Interviewer: Let's start with the surface the binder covers. The target is thioesterase III, a bacterial protein, and the binder is a nanobody.
Target, thioesterase III: MPISPTYVKSFTIPQNAIDENGHVNNVVYVQWMQDIAVEHYASIGGIEAQGPDATWVVRSHKVEYFLPAYEGEEVEVRTWVENIQRVRSLRKYEFVRKADEKILVKGETDWVFVDIKSGRPLAIPKEVAGVFEDLGMSEK
Starting nanobody: EVQLVESGGGLVQAGGSLRLSCVASGIPSLSYLMAWYRQPPGNERDWVATIAILGTYYADSVKGRFTVSRDNAKNTLYLQMNSLEPEDTATYYCWDLLLDIWGQGTLVTVSS

Modelled complex:
């Protein structure tokens, strides 16, 4: 069960995302996942809450590709935080084609909270965890 | 074998600029957590800058003068150093914080 509200953004697939096969390059979805994760986190005050000495890094991505997508199609990306542990946060993503409401891609990212000087994992402060939990508890 | 090689150091007058490069080999892409450190003569290594997914981070002494960036196609990390001061004289190292691998260093000397 998600601990945060779902963040939603729509965009039109640009030409520069298209590979030689004529559909969206599968690697581009990883970049979009990272972009939307950063956008969501910033929008809920995460940058301010974490302060200047820590950041988030990716431990892993998991991506499942269900359908190809093409230039000019409108896509709705949905992302939410599924759970938070001591040093880690699990984020999930869905990419949905608006025209037919079909799921194109599902993704997950395992984010780790780290010290910017050493790269060592840090315990997620209550203030940081709180930006997710304050938003996530109202709808479930 | 993964290796990091710094270049671009040299002698420059105060107020000048240099761009350092750190080329990674033995991996398909740079790690997404990379840093620059520097070691002034006779001193310990000091943190200069970190580049991460959420952004770039700088020591107070270099903010506004130095810029860290990356070119993933070239597996290269950069440090653009502007308005150099004699206190910036050091051997500069890149560090892959995820792999815990350091480069060999490149010497920067800033003369008055």
């Amino acid at each position: 069960m998600p601990i945060s509200p779902t963040y939603v953004k729509s965009f039109t697939i640009p030409q520069n995302a298209i590979d030689e096969n004529g559909h969206v390059n599968n690697v581009v979805y990883v970049q979009w996942m990272q972009d939307i994760a950063v956008e969501h986190y910033a929008s809920i005050g995460g940058i301010e809450a974490q302060g200047p000495d820590a950041t988030w890094v990716v431990r892993s991505h998991k991506v499942e590709y269900f359908l190809p997508a093409y230039e000019g199609e409108e896509v709705e990306v949905r992302t939410w935080v599924e759970n938070i542990q001591r040093v880690r946060s699990l984020r999930k993503y869905e990419f949905v084609r608006k025209a037919d409401e079909k799921i194109l891609v599902k993704g997950e990212t395992d984010w780790v909270f780290v010290d910017i000087k050493s790269g060592r994992p840090l315990a997620i402060p209550k203030e940081v965890a709180g930006v997710f939990e304050d938003l996530g508890m109202s709808e479930k | 074998e993964v290796q990091l090689v710094e270049s671009g150091g040299g002698l420059v007058q105060a107020g000048g600029s240099l761009r350092l490069s750190c080329v990674a080999s033995g991996i398909p892409s740079l790690s997404y957590l990379m840093a620059w450190y520097r070691q002034p003569p006779g001193n310990e290594r000091d943190w200069v800058a970190t580049i991460a997914i959420l952004g770039t981070y700088y020591a107070d002494s270099v903010k506004g003068r130095f810029t860290v960036s990356r070119d993933n196609a070239k597996n290269t990390l950069y440090l653009q150093m502007n308005s150099l001061e004699p206190e910036d004289t050091a051997t500069y190292y890149c560090w892959d914080l995820l792999l815990d691998i350091w480069g060999q260093g490149t010497l920067v000397t800033v003369s008055s």
What does that surface look like?

Designer: Mostly greasy, with a polar edge. On the target, the strand T55 to V58 runs through the middle, W111 lies beside it, and V38 and Y41 come from a helix. The loop I116 to G119 forms the edge. On the binder, Y32 and L33 in CDR1 touch V58 and V57. In CDR2, I53 meets V58 and W111, L54 sits among V38, Y41 and W56, T50 hydrogen-bonds to the backbone of I116, and Y57 hydrogen-bonds to T55. W95 and L97 in CDR3 lie against the loop, as do Y37 and W47 from the framework. Numbers simply count along each chain, not by an antibody scheme.

Interviewer: How firm is all this?

Designer: Structures and outcomes alike are computed: every verdict on binding comes from scoring predicted complexes, not from a measurement.

Interviewer: The starting design is the first reference. Is binding better after Y32S, or not?

Designer: Not. It's predicted to be far worse. Y32 is the CDR1 residue resting against the target's V58. The model finds no trustworthy placement for the mutant, so the contacts can't say why. The reference stays.

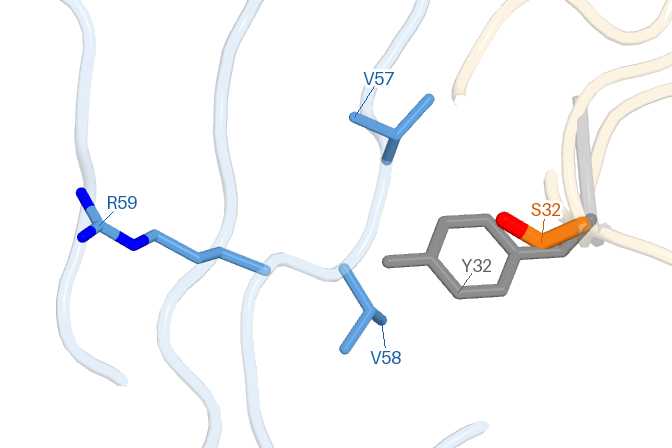
Y32S laid onto the earlier design's pose, with the old side chain in gray, the new one in orange and the target's V57, V58 and R59 in blue. These views use one predicted model apiece and draw its polar contacts as dashes; the text follows the consensus of the predictions, so the two can differ.

Interviewer: Next, a triple mutant: Y32I, Y57D and L97T. I'd be thankful to know whether it loses or gains affinity relative to the reference.

Designer: It loses affinity, by a large predicted margin, and is dropped. Y57 touches the target's T55 and I116, and L97 touches S118 and G119. No reliable pose emerges. Aspartate's small, charged side chain is probably a poor stand-in for Y57's ring, but the three mutations can't be separated.

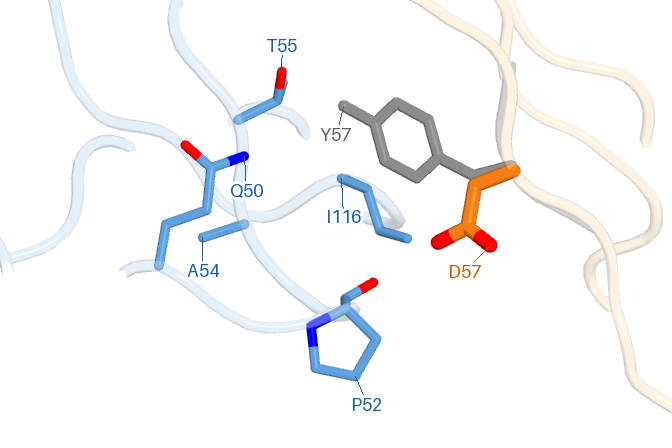
Y57D laid onto the earlier design's pose, near the target's Q50, P52, A54, T55 and I116.

Interviewer: Is the combination Y32S, L97G and L99R expected to increase the affinity of the binder for the target?

Designer: Yes, an increase is expected, so all three mutations enter the reference. S32 only grazes V57 and V58, G97 gives up its loop contacts, and R99 holds nothing steadily, as L99 did before it. Elsewhere, W95 gains contact with K117 and L98 with V57. Those gains may help, but the contacts don't show which mutation matters.

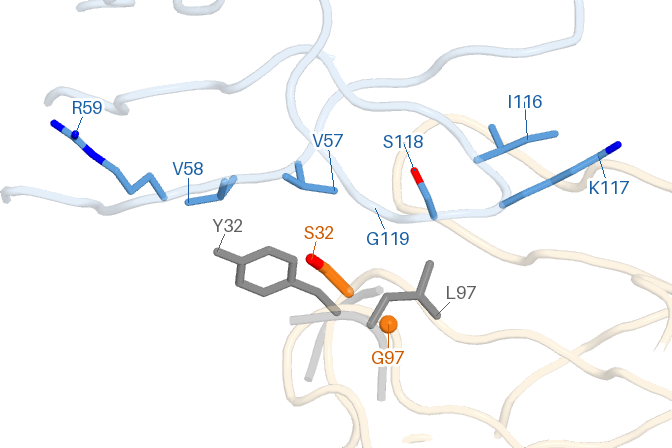
L97G and Y32S, with the target's V57, V58, R59 and the loop I116 to G119.

Interviewer: On that new reference, does the A52T variant gain or lose affinity for the target?

Designer: It loses affinity, with a large predicted drop, and the reference stands. A52, in CDR2, only brushes T55. T52 hydrogen-bonds to T55 and touches V57, and S32 gains a hydrogen bond to the backbone of V58. But T50 loses its packing against I116, L54 loses I47, and W95 loses K117. The bulkier threonine probably disturbs its neighbors more than its new bond repays.

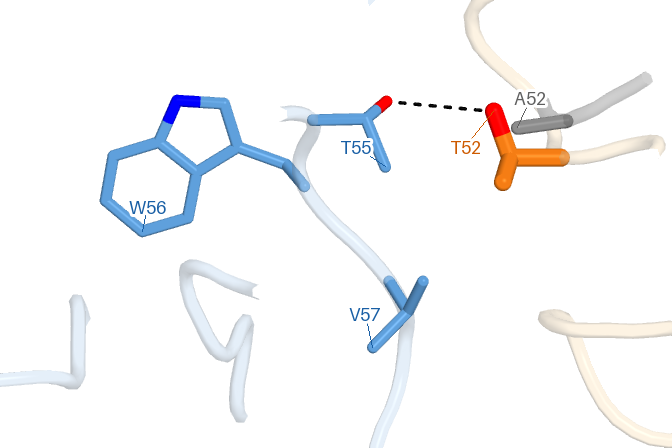
A52T beside the target's T55, W56 and V57.

Interviewer: Do L33R, L98K and R99G together leave the binder binding the target better or worse than the reference?

Designer: Worse, and by a lot, according to the prediction; none is kept. L33 and L98 both lie against V57, while R99 has no steady contact. The mutant has no dependable pose. Putting positive charges beside a greasy valine is a likely problem, though the trial doesn't isolate it.

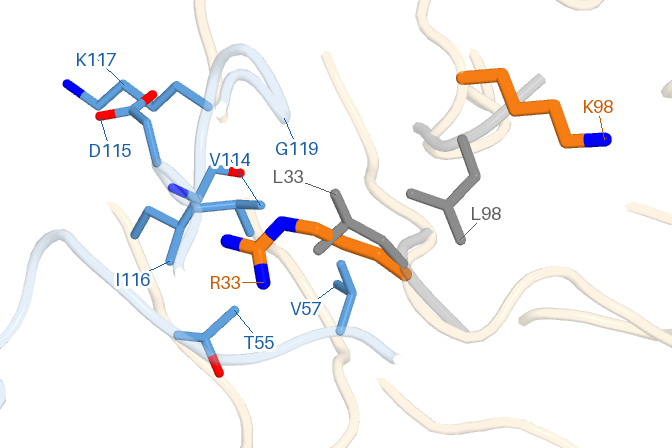
L33R and L98K laid onto the earlier design's pose, near the target's T55, V57, V114, D115, I116, K117 and G119.

Interviewer: Is binding better after T50I, or not?

Designer: Not. It's far worse in the prediction, so T50 stays. This CDR2 threonine touches I116 and hydrogen-bonds to its backbone. Isoleucine is greasy but has no hydroxyl, so it can't make that bond, which is a plausible reason. The mutant's own pose is too uncertain to read.

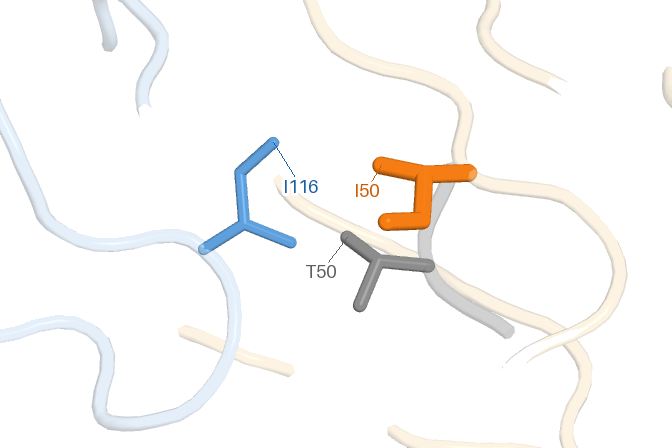
T50I beside the target's I116.

Interviewer: And L54H: does it lose or gain affinity relative to the reference?

Designer: It loses affinity, a plain predicted loss rather than a large one, and is set aside. L54 sits among V38, Y41, I47 and W56, and H54 touches the same four. The contact list therefore doesn't explain the result; perhaps a polar ring suits these greasy surroundings less well than leucine.

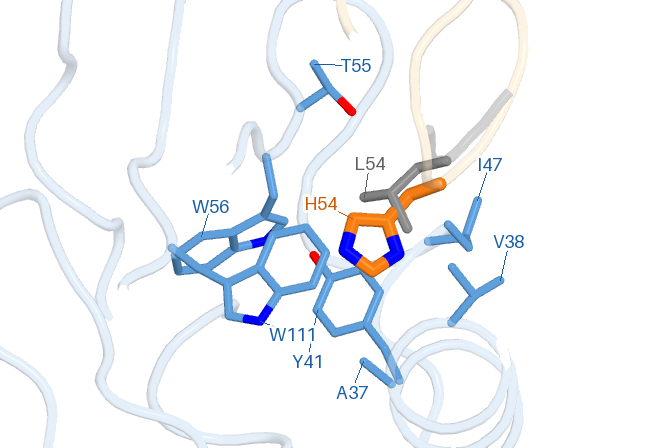
L54H among the target's A37, V38, Y41, I47, T55, W56 and W111.

Interviewer: Is Y57S expected to increase the affinity of the binder for the target?

Designer: No; a large decrease is expected, and Y57 remains. The tyrosine touches T55 and I116 and hydrogen-bonds to T55. Serine keeps a hydroxyl but is far smaller, so it probably can't fill the same space. No pose is clear enough to confirm that.

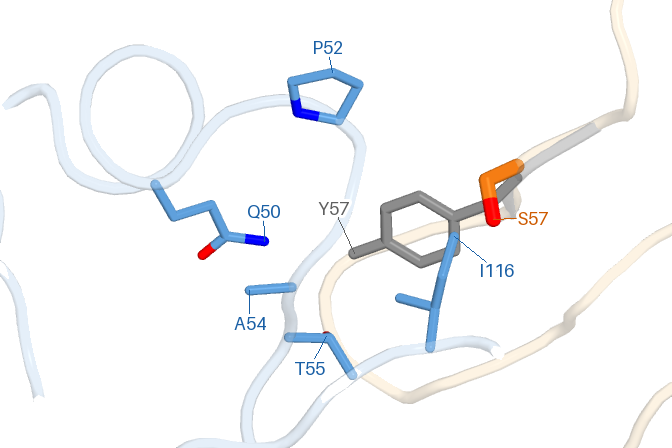
Y57S laid onto the earlier design's pose, near the target's Q50, P52, A54, T55 and I116.

Interviewer: Does the S32I variant gain or lose affinity compared with the reference?

Designer: It loses affinity, with a large drop predicted, so S32 stays. I32 makes fuller contact with V57 and V58 than serine does, yet T50 no longer packs against I116. The bulk gained at one place may cost contact at another, but the contacts explain this only in part.

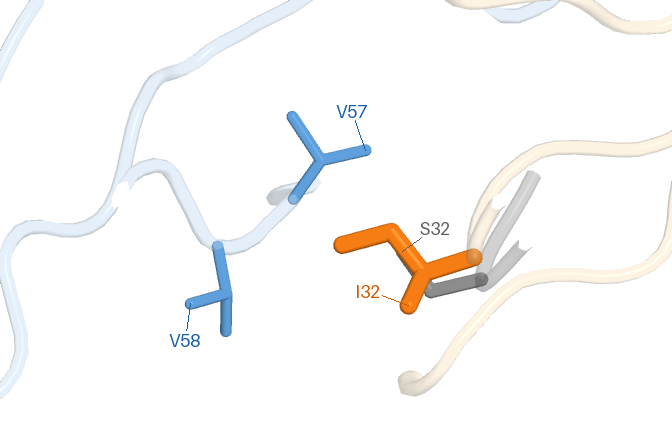
S32I beside the target's V57 and V58.

Interviewer: Now S32G, L54R and Y57K together. Better or worse than the reference?

Designer: Worse, by a wide predicted margin, and all three are dropped. No reliable pose comes out. L54R puts a charge where the greasy V38, Y41, I47 and W56 surround a leucine, which is probably unfavorable, but the blame can't be divided among the three.

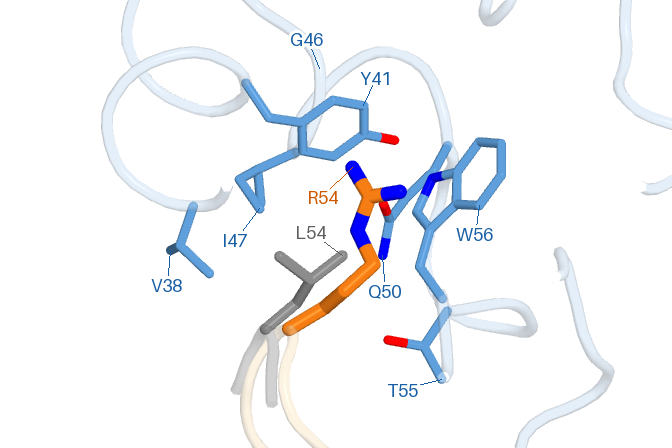
L54R laid onto the earlier design's pose, near the target's V38, Y41, G46, I47, Q50, T55 and W56.

Interviewer: Is binding better after T50I, A52S and L98M, or not?

Designer: Not. It's predicted to be far worse, and the reference holds. T50I again removes the hydroxyl that bonds to the backbone of I116, a likely contributor given how that mutation fares alone. The shares of A52S and L98M are unknown, and the pose is unreliable.

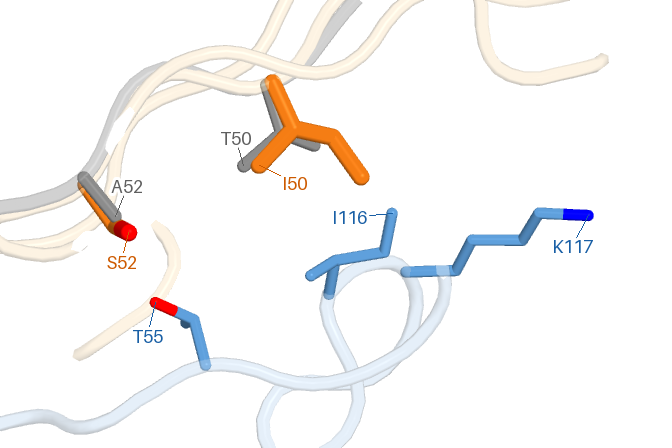
T50I and A52S laid onto the earlier design's pose, near the target's T55, I116 and K117.

Interviewer: What about S32G by itself: does it lose or gain affinity?

Designer: It loses affinity, and the predicted loss is large; it isn't kept. G32 has no steady contact, and the whole pose shifts. L54 loses I47, and Y57 loses its hydrogen bond to T55. Serine's small side chain seems to matter more than its light touch on V57 and V58 suggests.

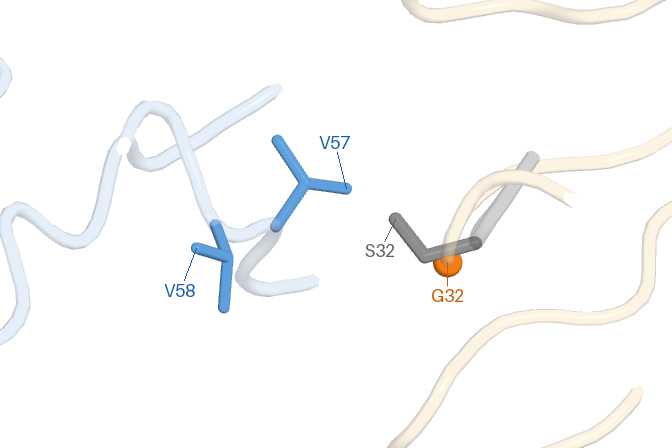
S32G beside the target's V57 and V58.

Interviewer: Is Y57L expected to increase the affinity of the binder for the target?

Designer: No; a large decrease is expected, so the tyrosine stays. L57 still touches I116 and reaches P52, but loses T55 altogether, and T50 loses its hydrogen bond to the backbone of I116. Leucine is greasy but has no hydroxyl, which probably accounts for the lost bond to T55.

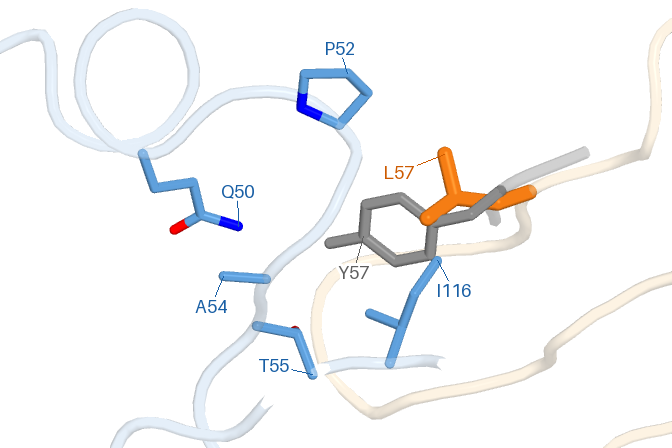
Y57L near the target's Q50, P52, A54, T55 and I116.

Interviewer: In CDR3, does the W95Y variant gain or lose affinity compared with the reference?

Designer: It gains affinity, a plain predicted improvement, and Y95 joins the reference. W95 lies against K117 and S118. Y95 gives up K117 but keeps S118 and hydrogen-bonds to its backbone, while L33 gains I116 and G119. The tyrosine's hydroxyl probably suits this polar stretch of loop.

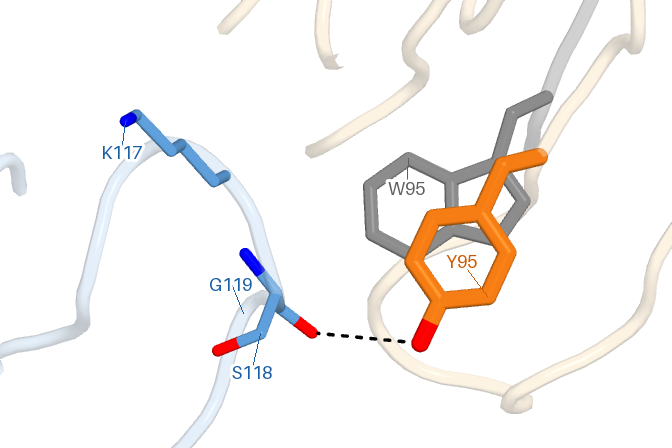
W95Y beside the target's K117, S118 and G119.

Interviewer: With Y95 in place, do S32W, L33D and I53S leave the binder binding better or worse than the reference?

Designer: Worse, with a large predicted loss, so none is carried forward. L33 touches V57, I116 and G119, and I53 touches V58 and W111. L33D and I53S both replace greasy side chains with polar ones on a largely greasy surface, a likely fault. The pose is unreliable, and the mutations aren't separated.

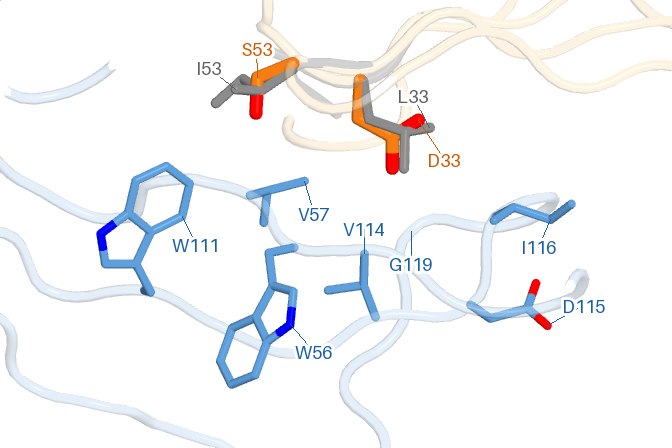
I53S and L33D laid onto the earlier design's pose, near the target's W56, V57, W111, V114, D115, I116 and G119.

Interviewer: Is binding better after I53P, or not?

Designer: Better, yes, by a plain margin in the prediction, and P53 enters the reference. It keeps W111, trades V58 for V57 and Q34, and S32 now packs against V58. Proline is compact and still nonpolar, which probably suits the spot beside W111.

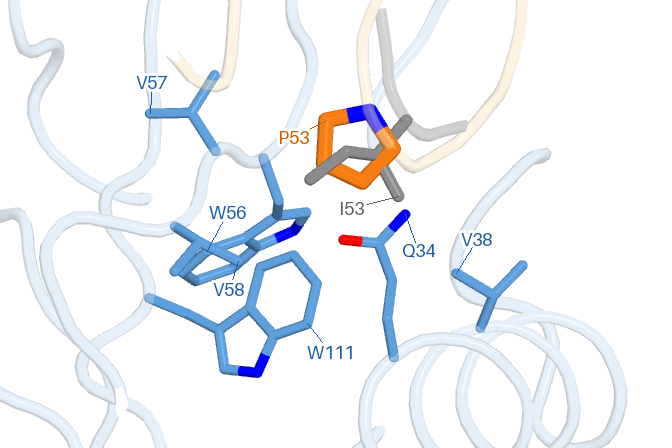
I53P among the target's Q34, V38, W56, V57, V58 and W111.

Interviewer: Does T50V lose or gain affinity relative to this reference?

Designer: It loses affinity, heavily, by the prediction, and T50 stays. Valine is close to threonine in size and still touches I116, but it lacks the hydroxyl, so the hydrogen bond to that backbone goes. L33 also loses I116 and G119, and W47 loses I116. The missing bond is the likeliest cause.

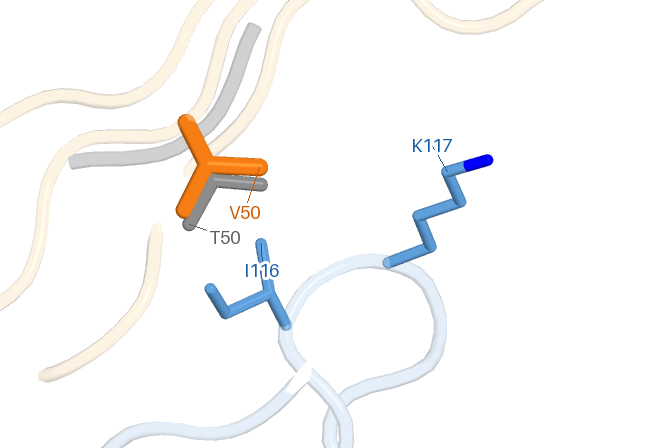
T50V beside the target's I116 and K117.

Interviewer: And is the combination S32G, L33A and Y95F expected to increase affinity?

Designer: No; a large decrease is expected, and the reference is unchanged. G32 loses serine's hydrogen bond to the backbone of V58, A33 keeps V57 but not I116 or G119, and F95 keeps S118 without the hydrogen bond. Smaller, less polar side chains probably leave the interface thinner, but no single mutation can be blamed.

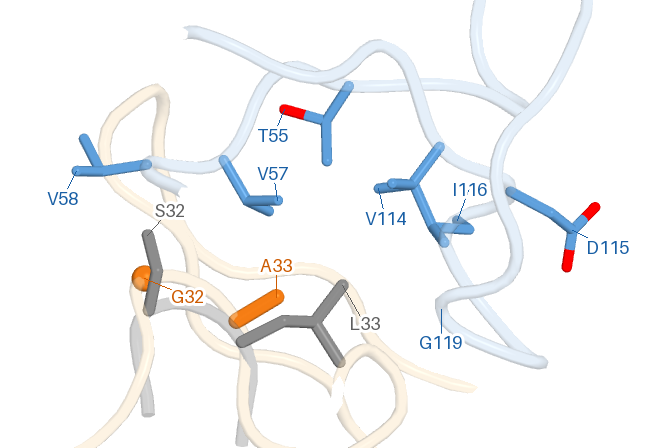
L33A and S32G near the target's T55, V57, V58, V114, D115, I116 and G119.

Interviewer: So which design ends up best?

Designer: The one carrying Y32S, I53P, W95Y, L97G and L99R, predicted to bind far better than the start.
Final nanobody: EVQLVESGGGLVQAGGSLRLSCVASGIPSLSSLMAWYRQPPGNERDWVATIAPLGTYYADSVKGRFTVSRDNAKNTLYLQMNSLEPEDTATYYCYDGLRDIWGQGTLVTVSS

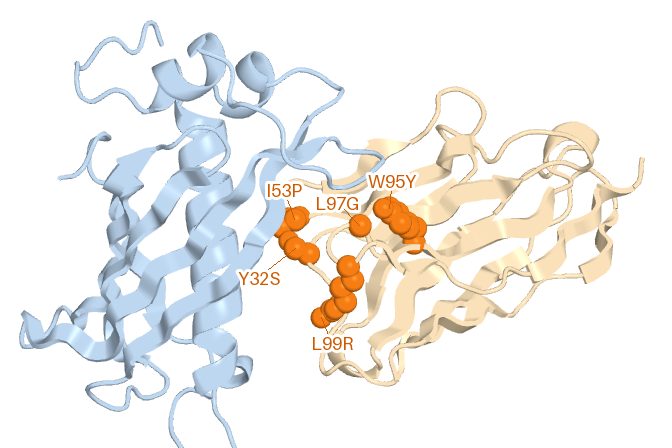
The whole final complex, with the target in pale blue, the binder in pale orange and the side chains that differ from the start as orange spheres.

Interviewer: What does this target want from a binder?

Designer: The predictions favor greasy side chains over the strand and helix, with hydroxyls at chosen points along the edge. T50 is the clearest case: it needs its hydroxyl for the backbone of I116, and both isoleucine and valine fail alone. Y57 needs ring and hydroxyl together, since neither serine nor leucine replaces it. L54 should stay greasy; histidine alone is worse, and arginine fails in company.

Position 53 favors compact, nonpolar proline near W111. Position 95 favors tyrosine over tryptophan at S118; phenylalanine is tested only in a group. At 32, serine works in the later designs, where glycine and isoleucine each fail, yet Y32S alone hurts the starting design, so its value depends on its surroundings. A52 should stay small, as threonine there upsets its neighbors.

L33 and L98 look best left as leucines against V57, though their replacements are tested only in groups. G97 and R99 arrive together with S32, so their separate worth is unknown. What to avoid is charge among the greasy residues, bulk at 52, and any swap that gains one contact while loosening those around it.